Designing a minibinder against a Sphingobacterium 5'-nucleotidase domain protein

The target is a 5'-nucleotidase C-terminal domain-containing protein from Sphingobacterium. Its binding site spans helices and neighbouring loops, and the binder is a 69-residue chain with three helices.

Target sequence: MNKDVQADPTVVSIYEPFKQKMEAEMSRVIGHADKALTKEKTPETLMGNFFCEALLWMSAHYAHNTADLAFATKGGIRNDLKAGDITVGHIFEVMPFENTLTIIELKGSQIRQLADYIATTHGQPIAGMTLTITGNKVQDIKIKGLPIDDNKLYKLVTYDYLANGGDNLVLLTQSVSRTNYPQRMREGLIAYVSELTKAGKQVNADLDGRIKIN

Starting binder: DDDDDDRRRIAKRLRRFASVAAEKKDDQKVLDYIRSLFALLKAWVKDNPGRSEEMEKAFDELIERFAQE

Predicted complex (target, then binder):
Amino acid sequence: MNKDVQADPTVVSIYEPFKQKMEAEMSRVIGHADKALTKEKTPETLMGNFFCEALLWMSAHYAHNTADLAFATKGGIRNDLKAGDITVGHIFEVMPFENTLTIIELKGSQIRQLADYIATTHGQPIAGMTLTITGNKVQDIKIKGLPIDDNKLYKLVTYDYLANGGDNLVLLTQSVSRTNYPQRMREGLIAYVSELTKAGKQVNADLDGRIKIN
Amino acid sequence: DDDDDDRRRIAKRLRRFASVAAEKKDDQKVLDYIRSLFALLKAWVKDNPGRSEEMEKAFDELIERFAQE
């Protein structure tokens, strides 16, 4: 925290009774990464891929029905995950907002609109979908390796801010159906990292070409 | 001065947060929201230029959710 905010008497009065417990909870190690997961300026990023794989996991874990794809925006992911131990505090830095898990159903034609948004904004975090883009135009869309079907319904896992049309995503407000879940994105991220650790896995992601630029 | 304006806007919201916290009997719930508060404060400092309005809305949402729970 910067010096001016930490010295504010109101901040001190809120913080002081909880200081030791908060510091212990925020410093708790929940996982480990051998390499940094960064928010590069490239269309596909390690941090974006990790975040959206976590969203897919959350759909299975909390909604008991794995979504077909996941979507987030780069603007909603507020920090990298550095190499080394991953703490609860690091997750709070990644997602400082009170966003909650949301699953919407979209027709394939609406997924094409989302893909156009991704192309014109030069890439956004996804999982379960592969896009081929030339210039600012989408050339190919696959979901779970299959060509998109304009009339089929797809389940998209995201969070309430975007489903409400945040980041100029008005198209997501026009979903065929929507289910809201009470779990905060931070809680889901912490649970996902903890589950990886219980399974003996690192916090990791790879660039696998889910956003291909020709 | 933009720093002075930000300090006043932050201080206003911190006082509202403190008022809500004083009414709560569940220390773990208060702690959960203090963690969220400090995450937003860190994000505001890190991203400050051109992001004050976004952060103010996020603080207001945090305080409102806290008051309701």

The target's helices present hydrophobic residues, including Val11, Ile14, Phe18, Met22 and Phe92, with charged Lys21 and Glu25 nearby. Its loops contribute Arg78, Pro96, Phe97, Glu98 and Arg184.

All structures and outcomes here are computed, and none is confirmed by experiment. Each mutant is made from the running best, initially the starting binder, and compared with it.

What happens with alanine in place of Arg51, in the binder's loop between helices 2 and 3?

Result: Predicted affinity is essentially unchanged. Neither side chain makes a lasting contact with the target, which probably explains why losing a long, charged residue matters so little. The starting binder remains the running best.

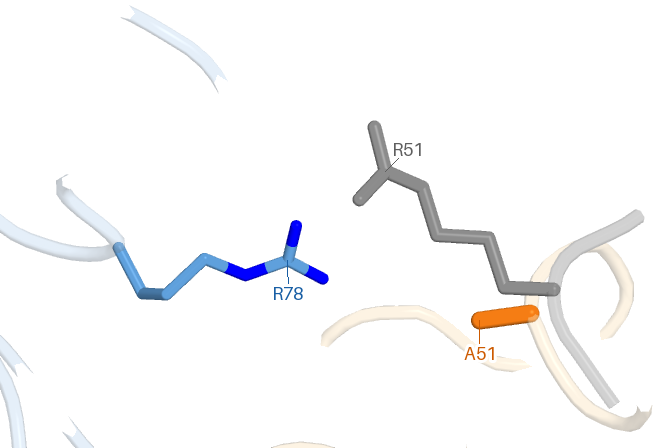
Alanine in place of Arg51 near target Arg78, with the old side chain gray, the new one orange and target residues blue. These views use one predicted model apiece and draw its polar contacts as dashes; some don't hold up in repeat predictions, and the text doesn't count them.

How does the binder fare with asparagine in place of Arg65, in helix 3?

Result: It is predicted to bind about as tightly, and Arg65 stays. Arginine rests against target Glu98 and hydrogen bonds to its backbone, but also lies near the like charge of target Arg184. The shorter, neutral asparagine only grazes Glu98, so lost contact and relieved repulsion may cancel.

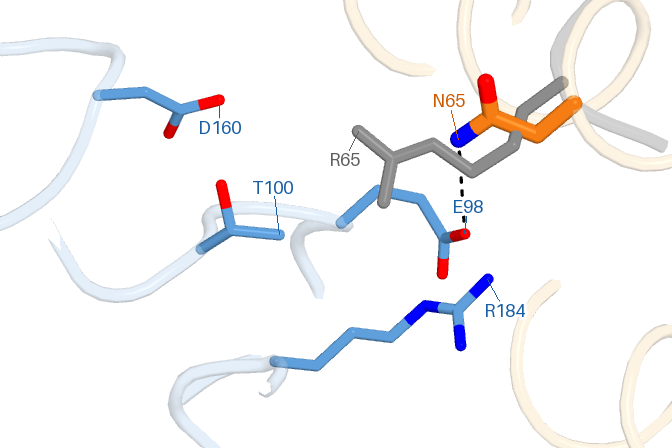
Asparagine in place of Arg65, with target Glu98, Thr100, Asp160 and Arg184.

What about isoleucine in place of Leu14, valine in place of Asp27 and aspartate in place of Arg65, one mutation in each helix?

Result: Predicted affinity is far lower, and the mutant is set aside. In the running best, Leu14 touches target Thr10 and Val11, Asp27 touches Phe18, and Arg65 meets Glu98. The mutant cannot be placed reliably on the target. Aspartate could repel Glu98, and the two beta-branched residues could strain their helices, but these effects cannot be separated.

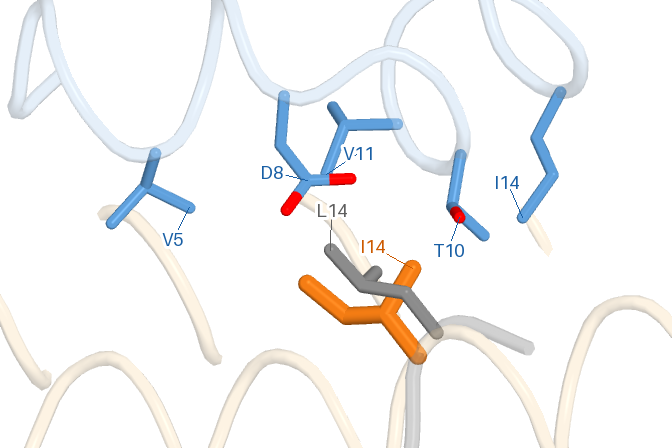
Isoleucine in place of Leu14, with target Val5, Asp8, Thr10, Val11 and Ile14.

What does phenylalanine in place of Leu31 do in helix 2?

Result: The mutant is predicted to bind more tightly and becomes the running best. Both side chains sit against target Phe18, Lys21 and Met22, but the broad aromatic ring probably covers this largely nonpolar patch more fully. Elsewhere, binder Arg7 reaches target Asp4, binder Ile34 replaces Phe38 against Met22, and binder Asp27 leaves Phe18.

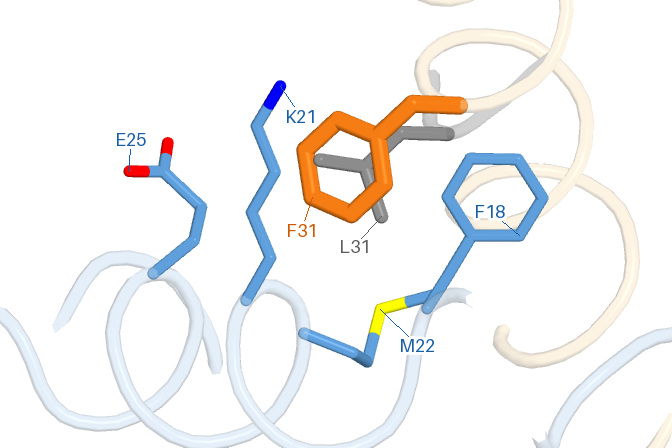
Phenylalanine in place of Leu31, with target Phe18, Lys21, Met22 and Glu25.

What follows from valine in place of Trp44 in helix 2, with alanine in place of Met55 and glutamine in place of Arg65 in helix 3?

Result: Much weaker binding is predicted, so none is kept. Alanine loses methionine's contact with target Phe97, and glutamine touches Glu98 without arginine's backbone hydrogen bond. Binder Leu40 also leaves target Pro96. Position 44 has no persistent target contact with either residue, though tryptophan may support the binder's fold. Any of the three mutations could contribute.

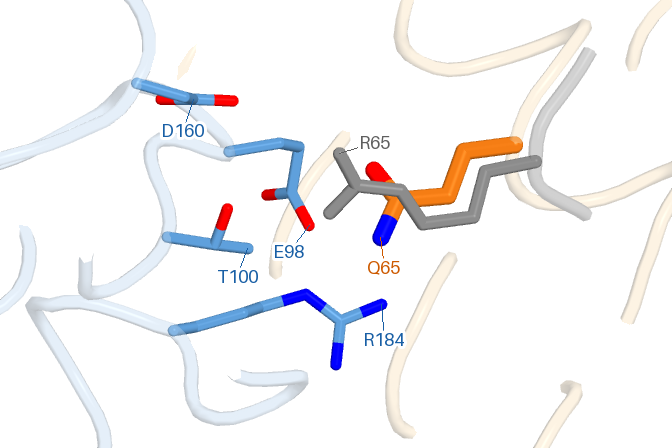
Glutamine in place of Arg65, with target Glu98, Thr100, Asp160 and Arg184.

What is the effect of glycine in place of Ala43, in helix 2?

Result: Predicted affinity is much lower, and Ala43 stays. Alanine's methyl group rests on target Pro96, a contact glycine loses, and the salt bridge from binder Glu54 to target Arg78 also disappears. Glycine makes helices more flexible, so the cost may combine lost packing with a less stable helix.

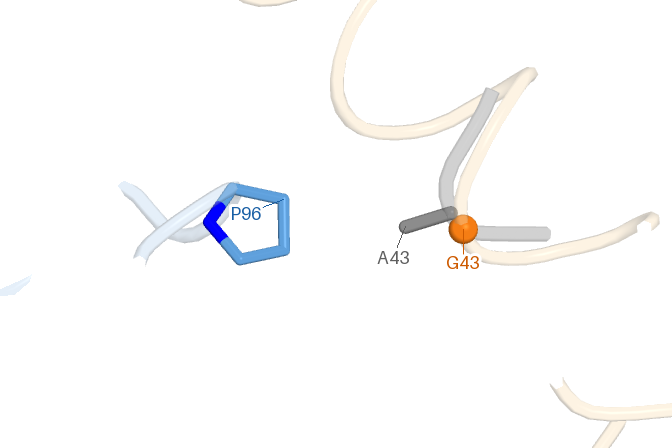
Glycine in place of Ala43, with target Pro96.

How does a mutant fare with aspartate in place of Gln28 and methionine in place of Arg35 in helix 2, plus aspartate in place of Glu61 in helix 3?

Result: Its predicted affinity is higher, and all three mutations join Phe31 in the running best. Asp28 turns a hydrogen bond with target Lys21 into a salt bridge. Met35 gives up arginine's salt bridge to target Glu25 but packs against that residue and still meets Met22, Met26 and Phe92, a greasy group that plausibly suits an uncharged side chain. Asp61 brushes target Glu98, where Glu61 had no lasting contact. The gain belongs to the set as a whole.

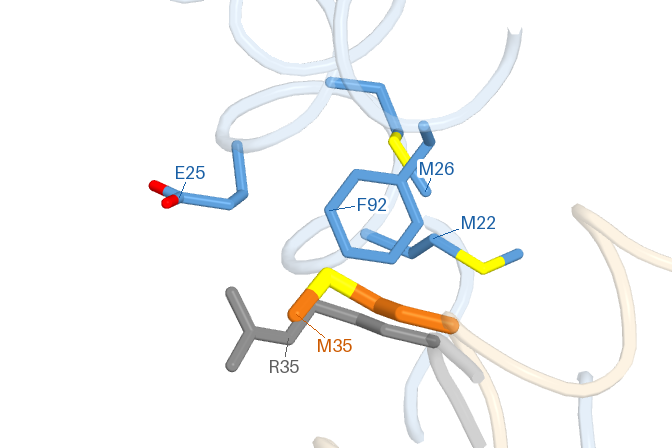
Methionine in place of Arg35, with target Met22, Glu25, Met26 and Phe92.

What if helix 2 carries tryptophan in place of Phe31 and tyrosine in place of both Ser36 and Phe38?

Result: The mutant is predicted to bind far more weakly and is dropped. Ser36 hydrogen bonds to target Glu98, Arg184 and Arg186, whereas Tyr36 only leans against them and Phe92. Trp31 extends its reach to Glu25, and Tyr38 keeps Met22 but trades Tyr15 for Met26. Binder Tyr33 gains a hydrogen bond to Arg184, but the salt bridges from binder Asp28 to Lys21 and Asp32 to Arg184 break. Together, the larger side chains may crowd the interface.

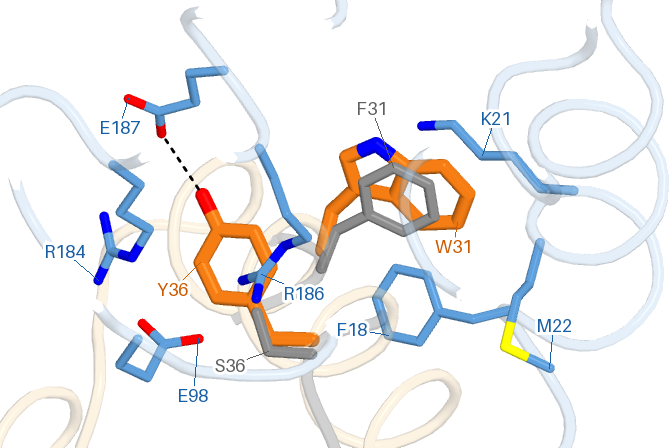
Tyrosine in place of Ser36 and tryptophan in place of Phe31, with target Phe18, Lys21, Met22, Glu98, Arg184 and Arg186.

What happens with glutamate in place of Ile34, in helix 2?

Result: Predicted affinity is far lower, so Ile34 stays. Isoleucine nestles against target Ile14 and Phe18, while the mutant has no dependable modelled position. The likely cause is the cost of burying a negative charge against hydrophobic side chains.

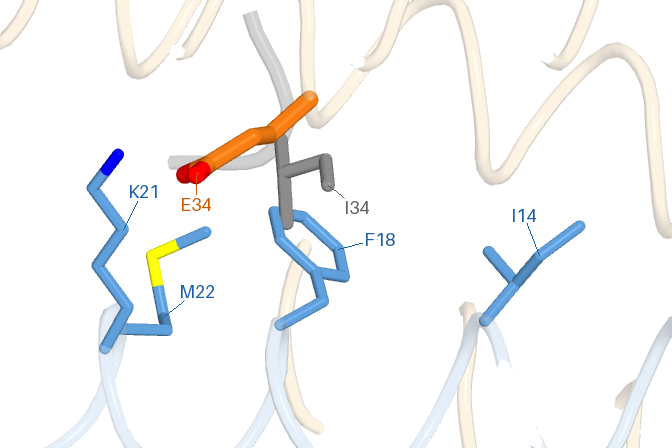
Glutamate in place of Ile34, with target Ile14, Phe18, Lys21 and Met22.

What comes of arginine in place of Ala18 in helix 1, with leucine in place of Ser36 and histidine in place of Trp44 in helix 2?

Result: Binding is predicted to be much weaker, and the running best stands. Arg18 keeps alanine's contact with target Ile14 and adds a hydrogen bond to Ser13, while His44 loses tryptophan's faint touch on Asn2. Leu36 meets Phe92, Glu98 and Arg186 but cannot make serine's hydrogen bonds. Links from binder Asp32 to Arg184 and Lys46 to the Arg78 backbone also vanish. As with tyrosine, losing serine's hydrogen bonds is a plausible cause, though neither mutant isolates it.

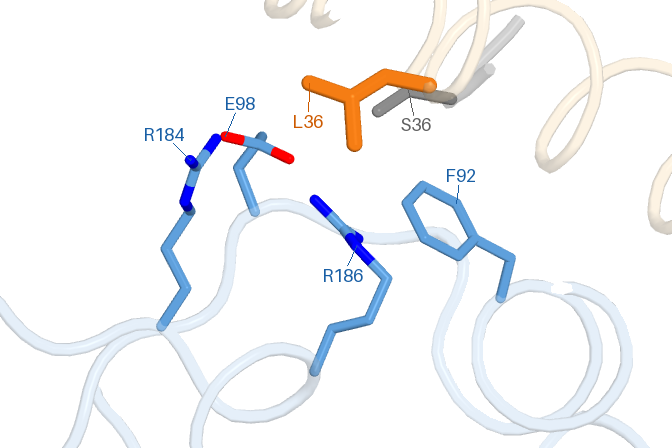
Leucine in place of Ser36, with target Phe92, Glu98, Arg184 and Arg186.

How does helix 2 respond to alanine in place of both Val30 and Leu40, with tyrosine in place of Phe31?

Result: This mutant is predicted to bind far more weakly and is not kept. Val30 and Phe31 normally share target Phe18, while Leu40 covers Pro96 and Phe97. No reliable bound arrangement emerges for the mutant. The alanines remove nonpolar surface at two separate patches and tyrosine adds a polar hydroxyl, any of which might matter.

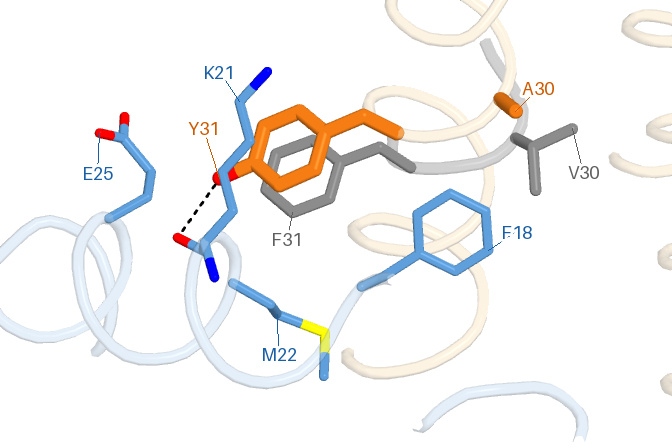
Tyrosine in place of Phe31 and alanine in place of Val30, with target Phe18, Lys21, Met22 and Glu25.

What does phenylalanine in place of Leu14 do in helix 1?

Result: Predicted affinity is about the same, and Leu14 stays. Leucine touches target Val5 and Val11, whereas the ring touches Val11 and Ile14. Binder Asp3, Phe38 and Val45 gain contacts, while Val30 and Ile34 lose some packing and Asp28 loses its salt bridge. The gains and losses appear to balance.

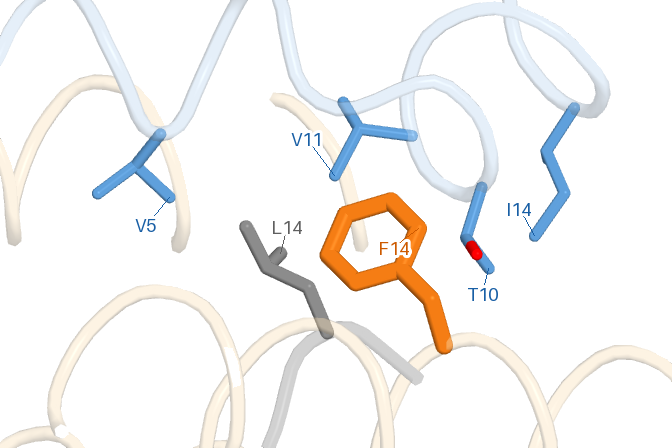
Phenylalanine in place of Leu14, with target Val5, Thr10, Val11 and Ile14.

What about proline in place of Ala43 in helix 2, with alanine in place of Glu54 and glutamate in place of Ala58 in helix 3?

Result: Predicted affinity is much lower, so the set is discarded. Pro43 still touches target Pro96, but proline tends to distort helices. Ala54 forfeits the salt bridge to target Arg78, and binder Lys46 loses its hydrogen bond to that residue's backbone. Where Ala58 sat against target Phe97, glutamate only skims Phe97 and the like-charged Glu98. Each mutation is a possible cause.

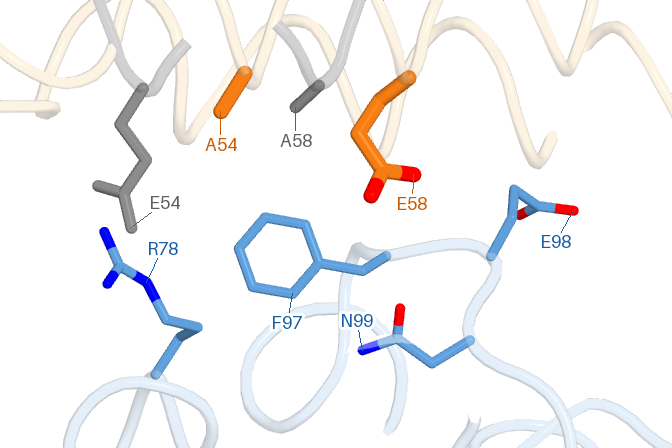
Glutamate in place of Ala58 and alanine in place of Glu54, with target Arg78, Phe97, Glu98 and Asn99.

What is the effect of glutamate in place of Asp28 in helix 2, with arginine in place of Ala58 and isoleucine in place of Leu62 in helix 3?

Result: The mutant is predicted to bind more weakly and is left behind. Each position keeps its target partner: Glu28 bridges to Lys21, Arg58 touches Phe97 and Ile62 touches Glu98. Binder Phe38 gains target Met1, but Glu54 loses its salt bridge to Arg78. Bulky, positive Arg58 might disturb that pair, though the contacts do not settle the cause.

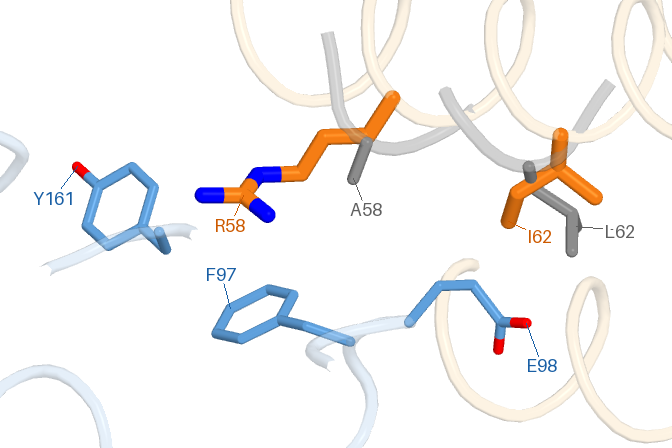
Arginine in place of Ala58 and isoleucine in place of Leu62, with target Phe97, Glu98 and Tyr161.

What happens with valine in place of Ile34, in helix 2?

Result: Predicted affinity is higher, and Val34 enters the running best. Valine meets target Ile14 and Phe18 just as isoleucine does, so the contacts alone do not explain the gain. Unlike glutamate, it keeps the position hydrophobic, and being one carbon smaller than isoleucine may let it fit more comfortably.

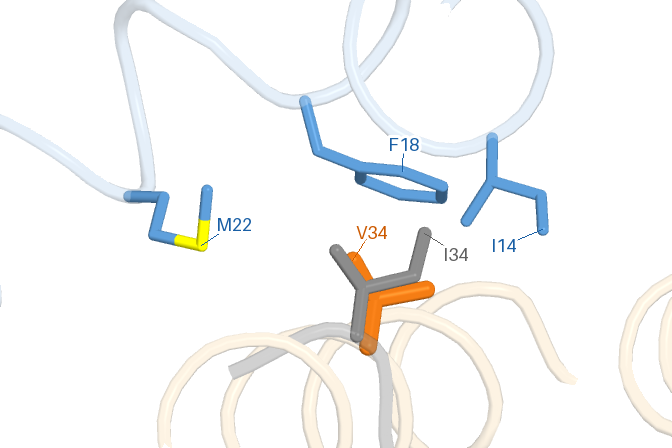
Valine in place of Ile34, with target Ile14, Phe18 and Met22.

How does the binder now fare with leucine in place of Phe31, the starting residue at this helix 2 position?

Result: It is predicted to bind more weakly, so Phe31 stays. Leucine still meets target Phe18, Lys21 and Met22, and binder Met55 gains a contact with Phe97, but the salt bridge from Asp28 to Lys21 is lost. Phenylalanine is thus favored over leucine in two different backgrounds, consistent with its ring fitting this patch better.

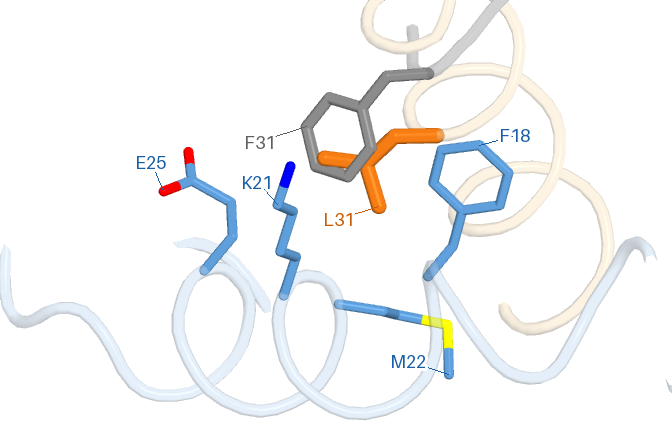
Leucine in place of Phe31, with target Phe18, Lys21, Met22 and Glu25.

The best design overall differs from the start at Asp28, Phe31, Val34, Met35 and Asp61. It is predicted to bind far more tightly than the starting binder, with a confidently modelled interface.

Final binder: DDDDDDRRRIAKRLRRFASVAAEKKDDDKVFDYVMSLFALLKAWVKDNPGRSEEMEKAFDDLIERFAQE

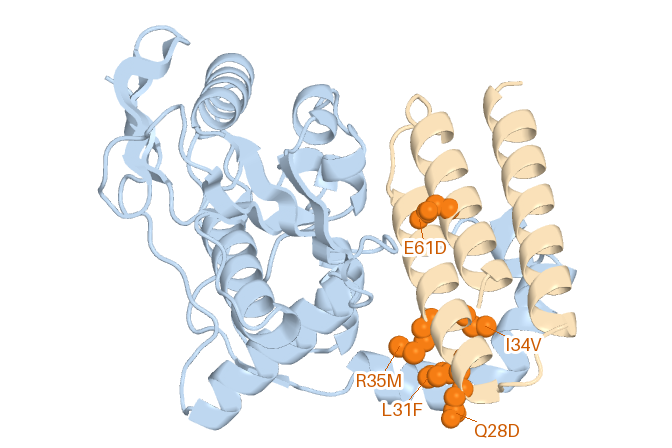
The final complex, with the target pale blue, the binder pale orange and side chains that differ from the start as orange spheres.

For this target, the predictions favor an interface carried by binder helix 2, with hydrophobic side chains of well-matched size. The clearest preferences, each tested alone, are phenylalanine at 31 against target Phe18, Lys21 and Met22, valine at 34 against Ile14 and Phe18, and alanine at 43 against Pro96. The best model extends this packing with binder Val30 on Phe18, Met35 on Met22, Met26 and Phe92, Phe38 on Tyr15 and Met22, and Leu40 and Ala58 on Phe97.

The predictions also favor complementary polar residues, on less direct evidence: a small hydrogen-bonding serine at binder position 36 beside target Glu98, Arg184 and Arg186, and acidic residues at 28, 32, 47 and 54 facing target Lys21, Arg184 and Arg78. Binder positions 14, 51 and 65 each tolerate the substitution tested alone there.

The mutations most clearly disfavored are a negative charge at 34 and glycine at 43. Bulky residues at 36 or 58, proline at 43 and smaller side chains at 30, 40, 44 or 55 also call for caution, although their predicted losses all come in combination with other mutations.